The target is an Excisionase family DNA binding protein.

Target sequence: MTVLLTNGTVFVDDDLRAQAAEFVQRAQEPGVRGLALVCDDAAPGELAPDLSALVLQVLAGLARGPVSVTALPDELTTTVAAELIGVSRPTLMKLVRDGILPSHQVGSHTRLRTADVLALRRERARERREAFEALLRFDEEFGAD

Starting minibinder sequence: SEEERDRRSRRKIRKYTLYFFLYYLKRKPSEKESDQIVERTMKQVKQEKKEGKVDNDFQKDDAQFQYTKKFVLEYKASQ

Modelled complex:
Amino acid sequence: MTVLLTNGTVFVDDDLRAQAAEFVQRAQEPGVRGLALVCDDAAPGELAPDLSALVLQVLAGLARGPVSVTALPDELTTTVAAELIGVSRPTLMKLVRDGILPSHQVGSHTRLRTADVLALRRERARERREAFEALLRFDEEFGAD
Amino acid sequence: SEEERDRRSRRKIRKYTLYFFLYYLKRKPSEKESDQIVERTMKQVKQEKKEGKVDNDFQKDDAQFQYTKKFVLEYKASQ
Repeated sequence: MTVLLTNGTVFVDDDLRAQAAEFVQRAQEPGVRGLALVCDDAAPGELAPDLSALVLQVLAGLARGPVSVTALPDELTTTVAAELIGVSRPTLMKLVRDGILPSHQVGSHTRLRTADVLALRRERARERREAFEALLRFDEEFGAD
Repeated sequence: SEEERDRRSRRKIRKYTLYFFLYYLKRKPSEKESDQIVERTMKQVKQEKKEGKVDNDFQKDDAQFQYTKKFVLEYKASQ
């Protein structure tokens, strides 16, 4: 049984935590692809892979200890933005100073729009994939011994 | 060791240099051109480590990639 508090916190008892642990263990068995809805009058509906992975991660976390899940807010601190992109906070500040990443001030604090941070993250990831794929083609084409 | 890490870094930067030359300049770099970009990038990344902008291997690889790109593009502009 779960209890939802006004701050969005969910508490789970030991029985439910044990059920989560058992389920996660079974989900790791070979042949398991994800989660699905069990429907009375229809075929089971599969959850999207990302959503299935999220649910399983939350359940695994509950089995081990406290878990916190939150939606990203519309604006981020420089610390959170740096974490999402995968750079140090000083490097993130350089991206801001160089005009690569838009920002604004709230008092003395730099804030960034979540959409802008995620867009930069996606662009950098795509560029790295393209470089990796191109270098693989060069190795195949020119043959390394 | 520090020597082994430097050798791995130079190899990686040399591969990025090849990629950016082919992508932006449409030709392979000469050995001289490649050496120039590699050493410039190595120097810049070491400076970034001193300044605390690079704290782990993940951030180091990113800096190597990004500065290699920057220096190849600056080289292109100077042609």

All structures and binding outcomes here are computed predictions, not measurements.

Problem 1. The starting design is the first baseline. Its F65, in helix 3, rests against target E127, R128 and A131. Does F to H at position 65 undermine what the baseline does well?

Solution. Yes, predicted binding is severely undermined, and the baseline stays. The mutant has no reliable placement on the target, so its contacts are unknown. Histidine is smaller and more polar, and probably covers A131 and the hydrocarbon stems of E127 and R128 poorly.

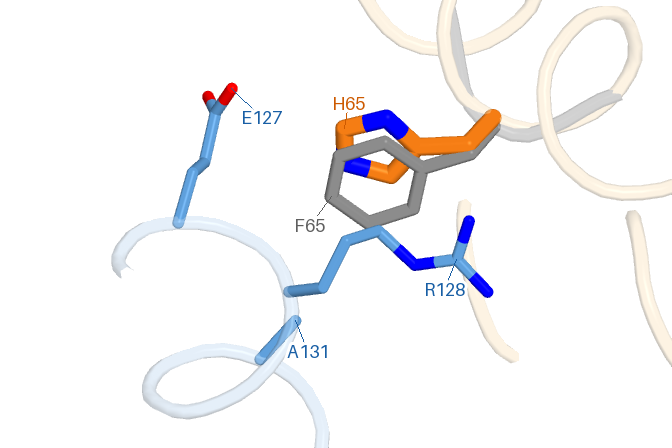
F to H at position 65, overlaid on the baseline pose, with the old side chain gray, the new one orange and target E127, R128 and A131 blue. Here and below, any dashes link polar atoms that lie close in one sampled model; the text goes by what most predictions agree on, which may be fewer bonds.

Problem 2. Binder D62, in helix 3, forms a salt bridge with target R124. Is predicted binding worse or better with D to S at position 62?

Solution. Far worse, so D62 stays. No dependable complex emerges. Serine is uncharged and cannot form the bridge, which suggests that this charge pair helps hold helix 3 in place.

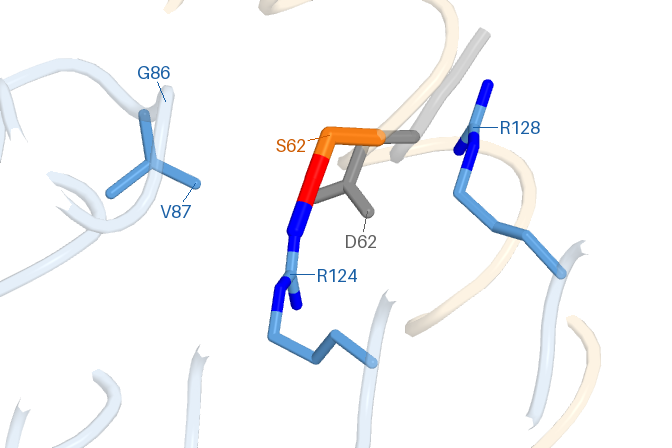
D to S at position 62, with target G86, V87, R124 and R128.

Problem 3. Does F to N at position 65, which removes the binder's ring from target E127, R128 and A131, sacrifice predicted binding strength?

Solution. Yes, a great deal, and the mutant is dropped. Its position on the target is uncertain. A short, polar amide is presumably a poor substitute for a broad nonpolar face.

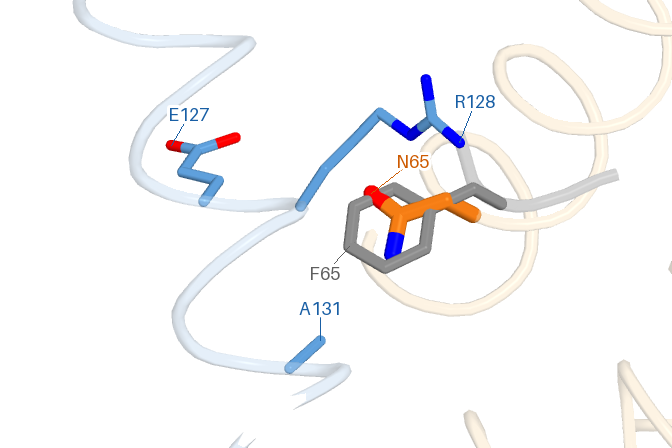
F to N at position 65, with target E127, R128 and A131.

Problem 4. Binder D55 lies in the loop before helix 3 and has no lasting contact with the target. Does D to S at position 55 undermine the baseline?

Solution. No, the mutant is predicted to keep pace, though it is not carried forward. S55 makes no consistent contact either, so the aspartate's charge appears dispensable.

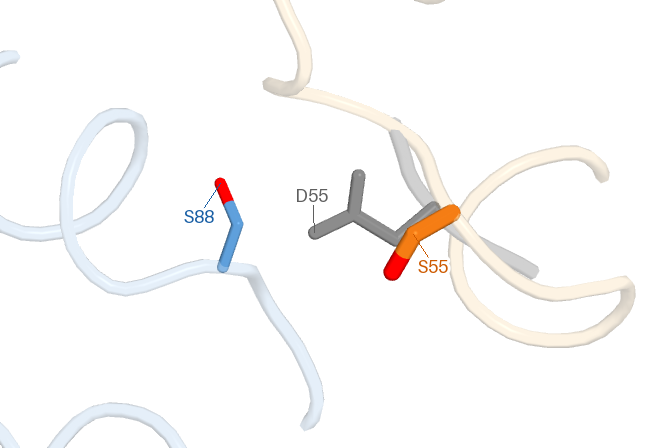
D to S at position 55, with target S88.

Problem 5. Is predicted binding worse or better with F to P at position 65, where the binder's helix 3 meets target E127, R128 and A131?

Solution. Much worse, and the baseline stands. The prediction settles on no clear arrangement. Proline removes the aromatic surface and, lacking a backbone amide hydrogen, may also distort the helix.

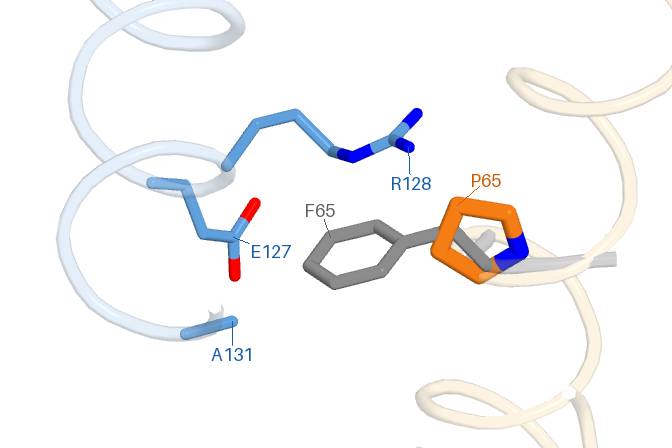
F to P at position 65, overlaid on the baseline pose, with target E127, R128 and A131.

Problem 6. This mutant combines Y to Q at position 16, L to I at position 18 and K to R at position 69. In binder helix 1, Y16 grazes target R128 and L18 lies against target F138. In helix 3, K69 packs and forms a salt bridge with target E127. Does the combination sacrifice binding strength in the prediction?

Solution. Yes, the predicted loss is large, and none of the replacements is kept. No trustworthy contacts can be read. Losing a ring, moving a branch point or enlarging the charged group could each disturb the fit, but their effects cannot be separated.

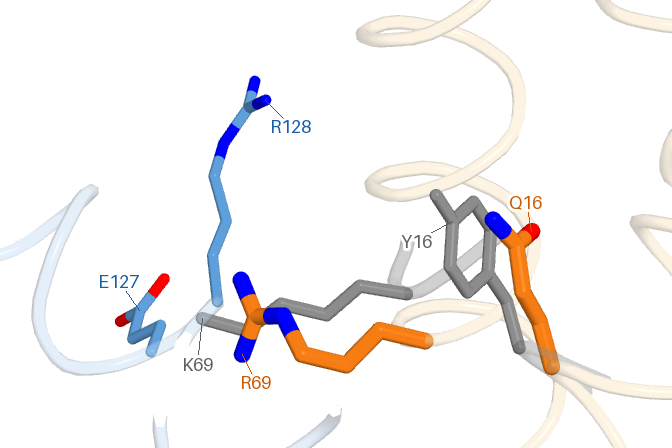
K to R at position 69 and Y to Q at position 16, with target E127 and R128.

Problem 7. Take Y to M at position 19, K to H at position 53 and F to H at position 65. Binder Y19, in helix 1, contacts target A131, A134 and L135. Loop residue K53 touches target P90 and makes a backbone hydrogen bond to target S88, while F65 covers target E127, R128 and A131. Do these replacements undermine the baseline?

Solution. Yes, predicted binding is worse, and the mutant is set aside. Its binding mode is unresolved. H65 is harmful alone and is a likely contributor. The drop is smaller here, for reasons the contacts do not reveal.

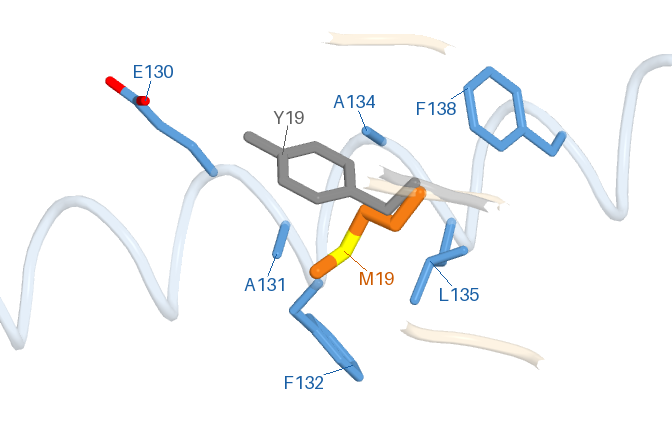
Y to M at position 19, overlaid on the baseline pose, with target E130, A131, F132, A134, L135 and F138.

Problem 8. Is predicted binding worse or better with F to R at position 65, the binder site facing target E127, R128 and A131?

Solution. Far worse, so F65 remains. The mutant finds no convincing seat. Arginine could in principle pair with E127, but it would also bring positive charge near R128 and probably cannot reproduce the ring's packing.

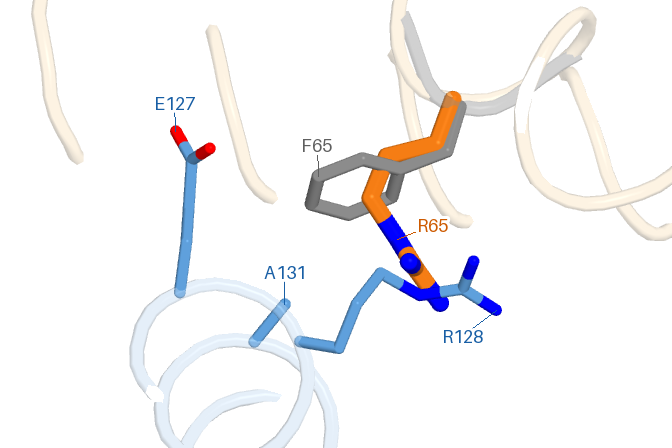
F to R at position 65, overlaid on the baseline pose, with target E127, R128 and A131.

Problem 9. Binder helix 3 receives Q to F at position 59, Q to F at position 66 and Y to F at position 67. Q59 sits against target V87 and S88, Q66 meets target R124, and Y67 brushes target K94. Does this sacrifice predicted binding strength?

Solution. Yes, heavily, and the baseline is unchanged. The complex is too uncertain to interpret. The new rings may be too bulky or too nonpolar for these largely polar neighbours, though no single replacement can be blamed.

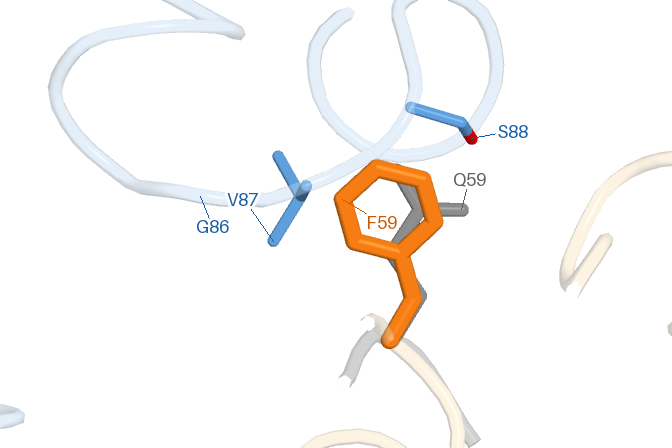
Q to F at position 59, overlaid on the baseline pose, with target G86, V87 and S88.

Problem 10. F to Y at position 65 adds a hydroxyl to the binder ring that lies on target E127, R128 and A131. Does it undermine the baseline?

Solution. Yes, predicted binding falls sharply, and the mutant is discarded. No reliable docking emerges. An aromatic ring is evidently not enough: the site may lack room or a hydrogen bond partner for the hydroxyl. A snug, nonpolar fit for phenylalanine would also account for the results with H, N, P and R.

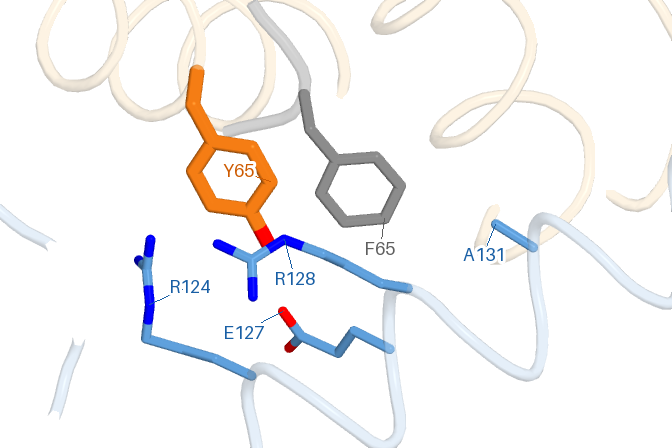
F to Y at position 65, with target R124, E127, R128 and A131.

Problem 11. Is predicted binding worse or better with D to Q at position 55, the binder loop site with no persistent target contact?

Solution. Better, and this mutant becomes the baseline. Q55 makes glancing contact with target S88. Since serine also removes the charge but brings no gain, glutamine's longer reach may be what matters, although so light a contact is only a partial explanation.

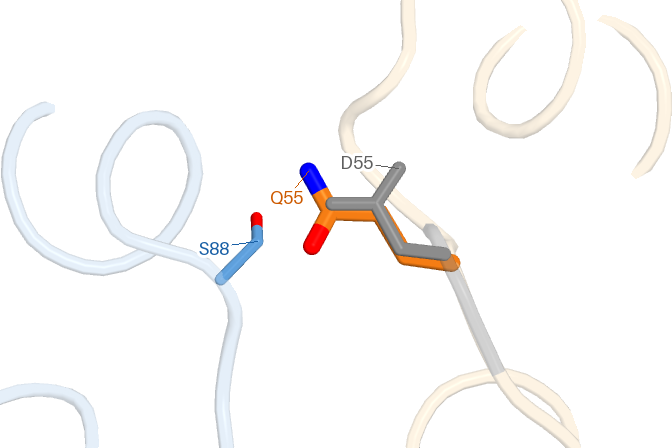
D to Q at position 55, with target S88.

Problem 12. In the new baseline, binder loop residue K53 makes backbone hydrogen bonds to target S88 and T91, and its positive charge lies near target R97. Does K to F at position 53 sacrifice predicted binding strength?

Solution. No, predicted strength improves, and F53 joins Q55 in the baseline. The backbone bonds persist, and the ring settles against target P90 and K94. Elsewhere, binder E48 gains a salt bridge and Y67 a hydrogen bond to target K94, while Q55 now packs against target S88. Relief of charge repulsion and added nonpolar contact probably seat the loop better.

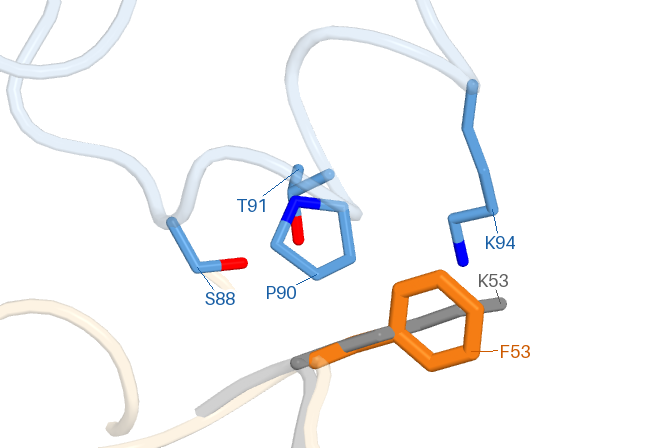
K to F at position 53, with target S88, P90, T91 and K94.

Problem 13. Consider K to F at position 12, Y to L at position 16 and D to M at position 61. In binder helix 1, K12 has no stable target contact, while Y16 hydrogen bonds to target R128 and touches target L135. In helix 3, D61 forms a salt bridge with R128. Do these replacements undermine what the baseline does well?

Solution. No, they are predicted to build on it, and all three enter the baseline. F12 lies against target F132 and L135, L16 against L135, and M61 against R128 and F132. Binder D62 picks up a salt bridge to target R128, K15 pairs with target D139, and R11 reaches target D145. The gain plausibly comes from enclosing a hydrophobic patch while R128 keeps an acidic partner, but the credit belongs to the set.

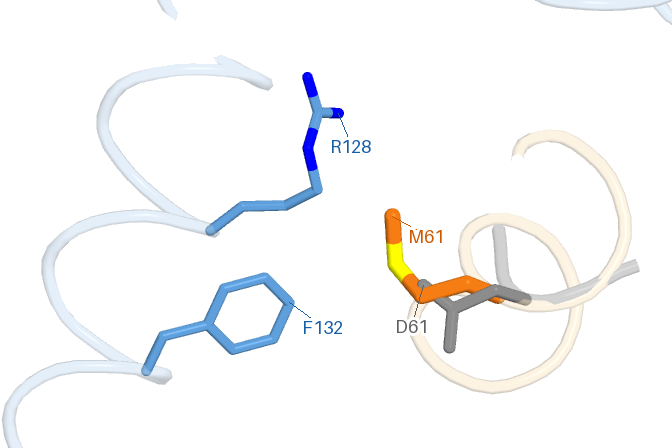
D to M at position 61, with target R128 and F132.

Problem 14. Binder K28, in the loop after helix 1, only skims target F142. Is predicted binding worse or better with K to E at position 28?

Solution. Neither; it is essentially unchanged, and K28 stays. E28 has no regular contact with the target. Tolerance of a charge reversal suggests that this peripheral position contributes little.

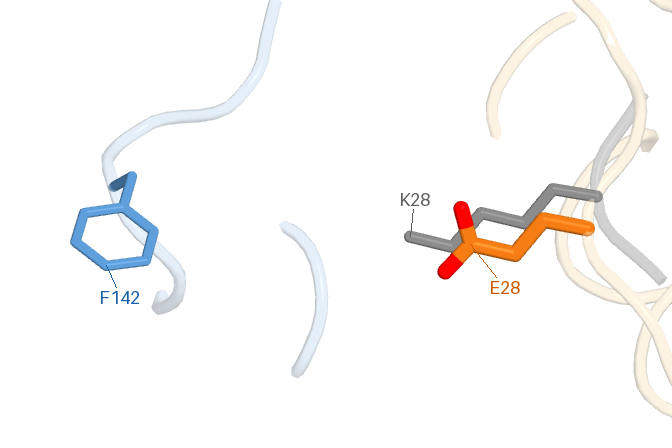
K to E at position 28, with target F142.

Problem 15. Binder K15, in helix 1, leans on target L135 and forms a salt bridge with target D139. Does K to M at position 15 sacrifice predicted binding strength?

Solution. No, computed strength is roughly preserved, and the baseline keeps K15. M15 contacts target L135 and F138, but the bridge disappears, as does the contact between binder R11 and target D145. The added hydrophobic packing may offset those losses.

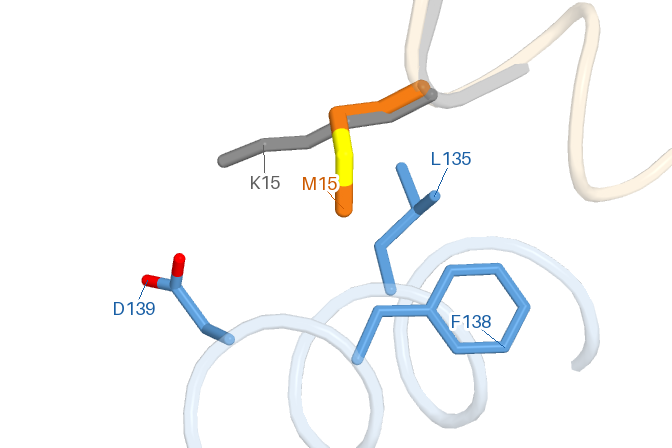
K to M at position 15, with target L135, F138 and D139.

Problem 16. Binder Q59, in helix 3, rests on target V87 and S88. Does Q to M at position 59 undermine the baseline?

Solution. No, predicted binding keeps pace, and Q59 is retained. M59 touches the same residues, and binder F53 adds packing against target T91. A flexible side chain of similar size seems to serve with or without an amide.

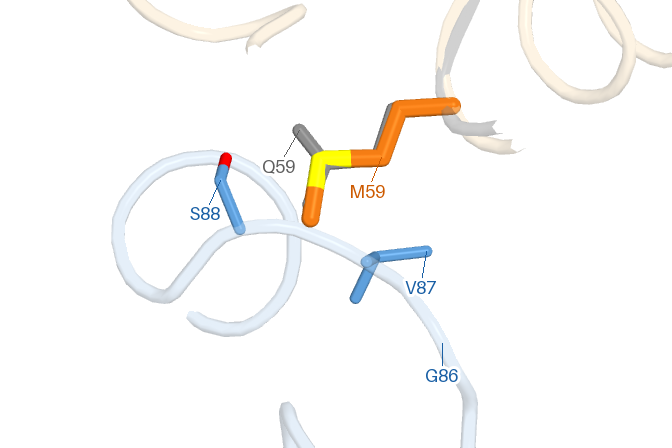
Q to M at position 59, with target G86, V87 and S88.

Problem 17. Binder Y19, in helix 1, now spans target A131, A134 and F138. Is predicted binding worse or better with Y to I at position 19?

Solution. Far worse, so Y19 stays. I19 contacts target A134 and L135 but misses A131 and F138. Binder R11 also loses target D145, F12 loses target F132, and M61 loses target R128. The shorter, branched side chain probably cannot fill the space over the alanines, shifting the wider interface.

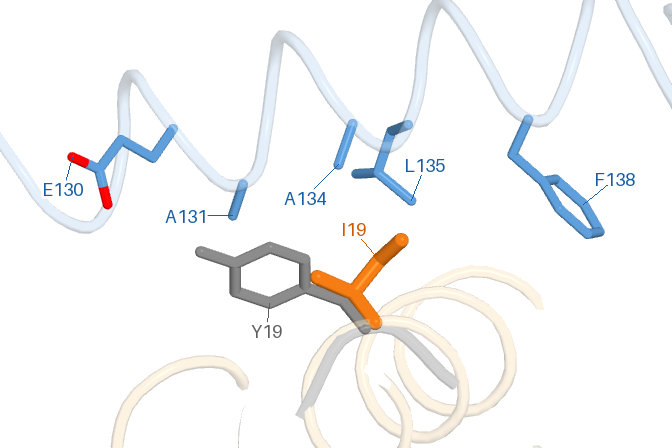
Y to I at position 19, with target E130, A131, A134, L135 and F138.

The best design overall is the mutant from Problem 13. It carries F12, L16, F53, Q55 and M61, and is predicted to bind far better than the start, with a confidently modelled interface.

Final sequence: SEEERDRRSRRFIRKLTLYFFLYYLKRKPSEKESDQIVERTMKQVKQEKKEGFVQNDFQKMDAQFQYTKKFVLEYKASQ

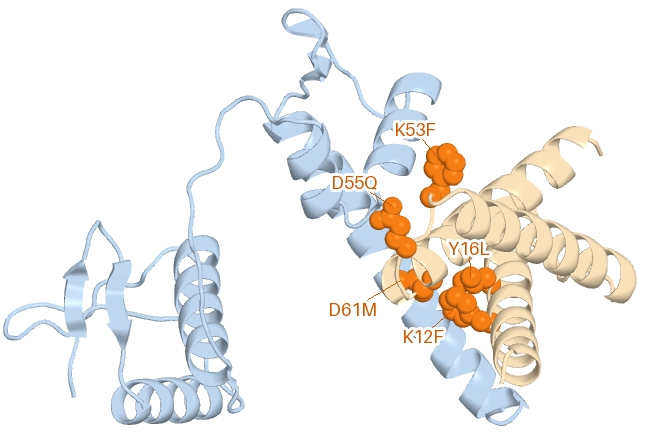
The final complex, with the target pale blue, the binder pale orange and the side chains that differ from the start as orange spheres.

The predictions favor a binder that covers the target's helical face from E127 to F138 with closely fitting, largely nonpolar side chains. Phenylalanine at binder position 65 and tyrosine at 19 are central. Around them, F12, L16 and M61 are favored as a group over target F132 and L135, while L18 and L22 meet target F138.

They also favor complementary charges around this core, especially aspartate at binder position 62 for target R124 and R128. Binder K69 pairs with target E127, and binder E48 with target K94. Facing target S88 to K94, the binder loop does best with phenylalanine at 53 and glutamine at 55. Binder positions 15, 28 and 59 tolerate the single replacements tried.

The predictions argue against changing binder F65, even to tyrosine, removing the charge at 62, shrinking Y19 to isoleucine, or leaving a positive side chain at 53 near target R97. Phenylalanines placed together at 59, 66 and 67 are also disfavored, so added hydrophobic bulk seems to help only where it fits the target's surface.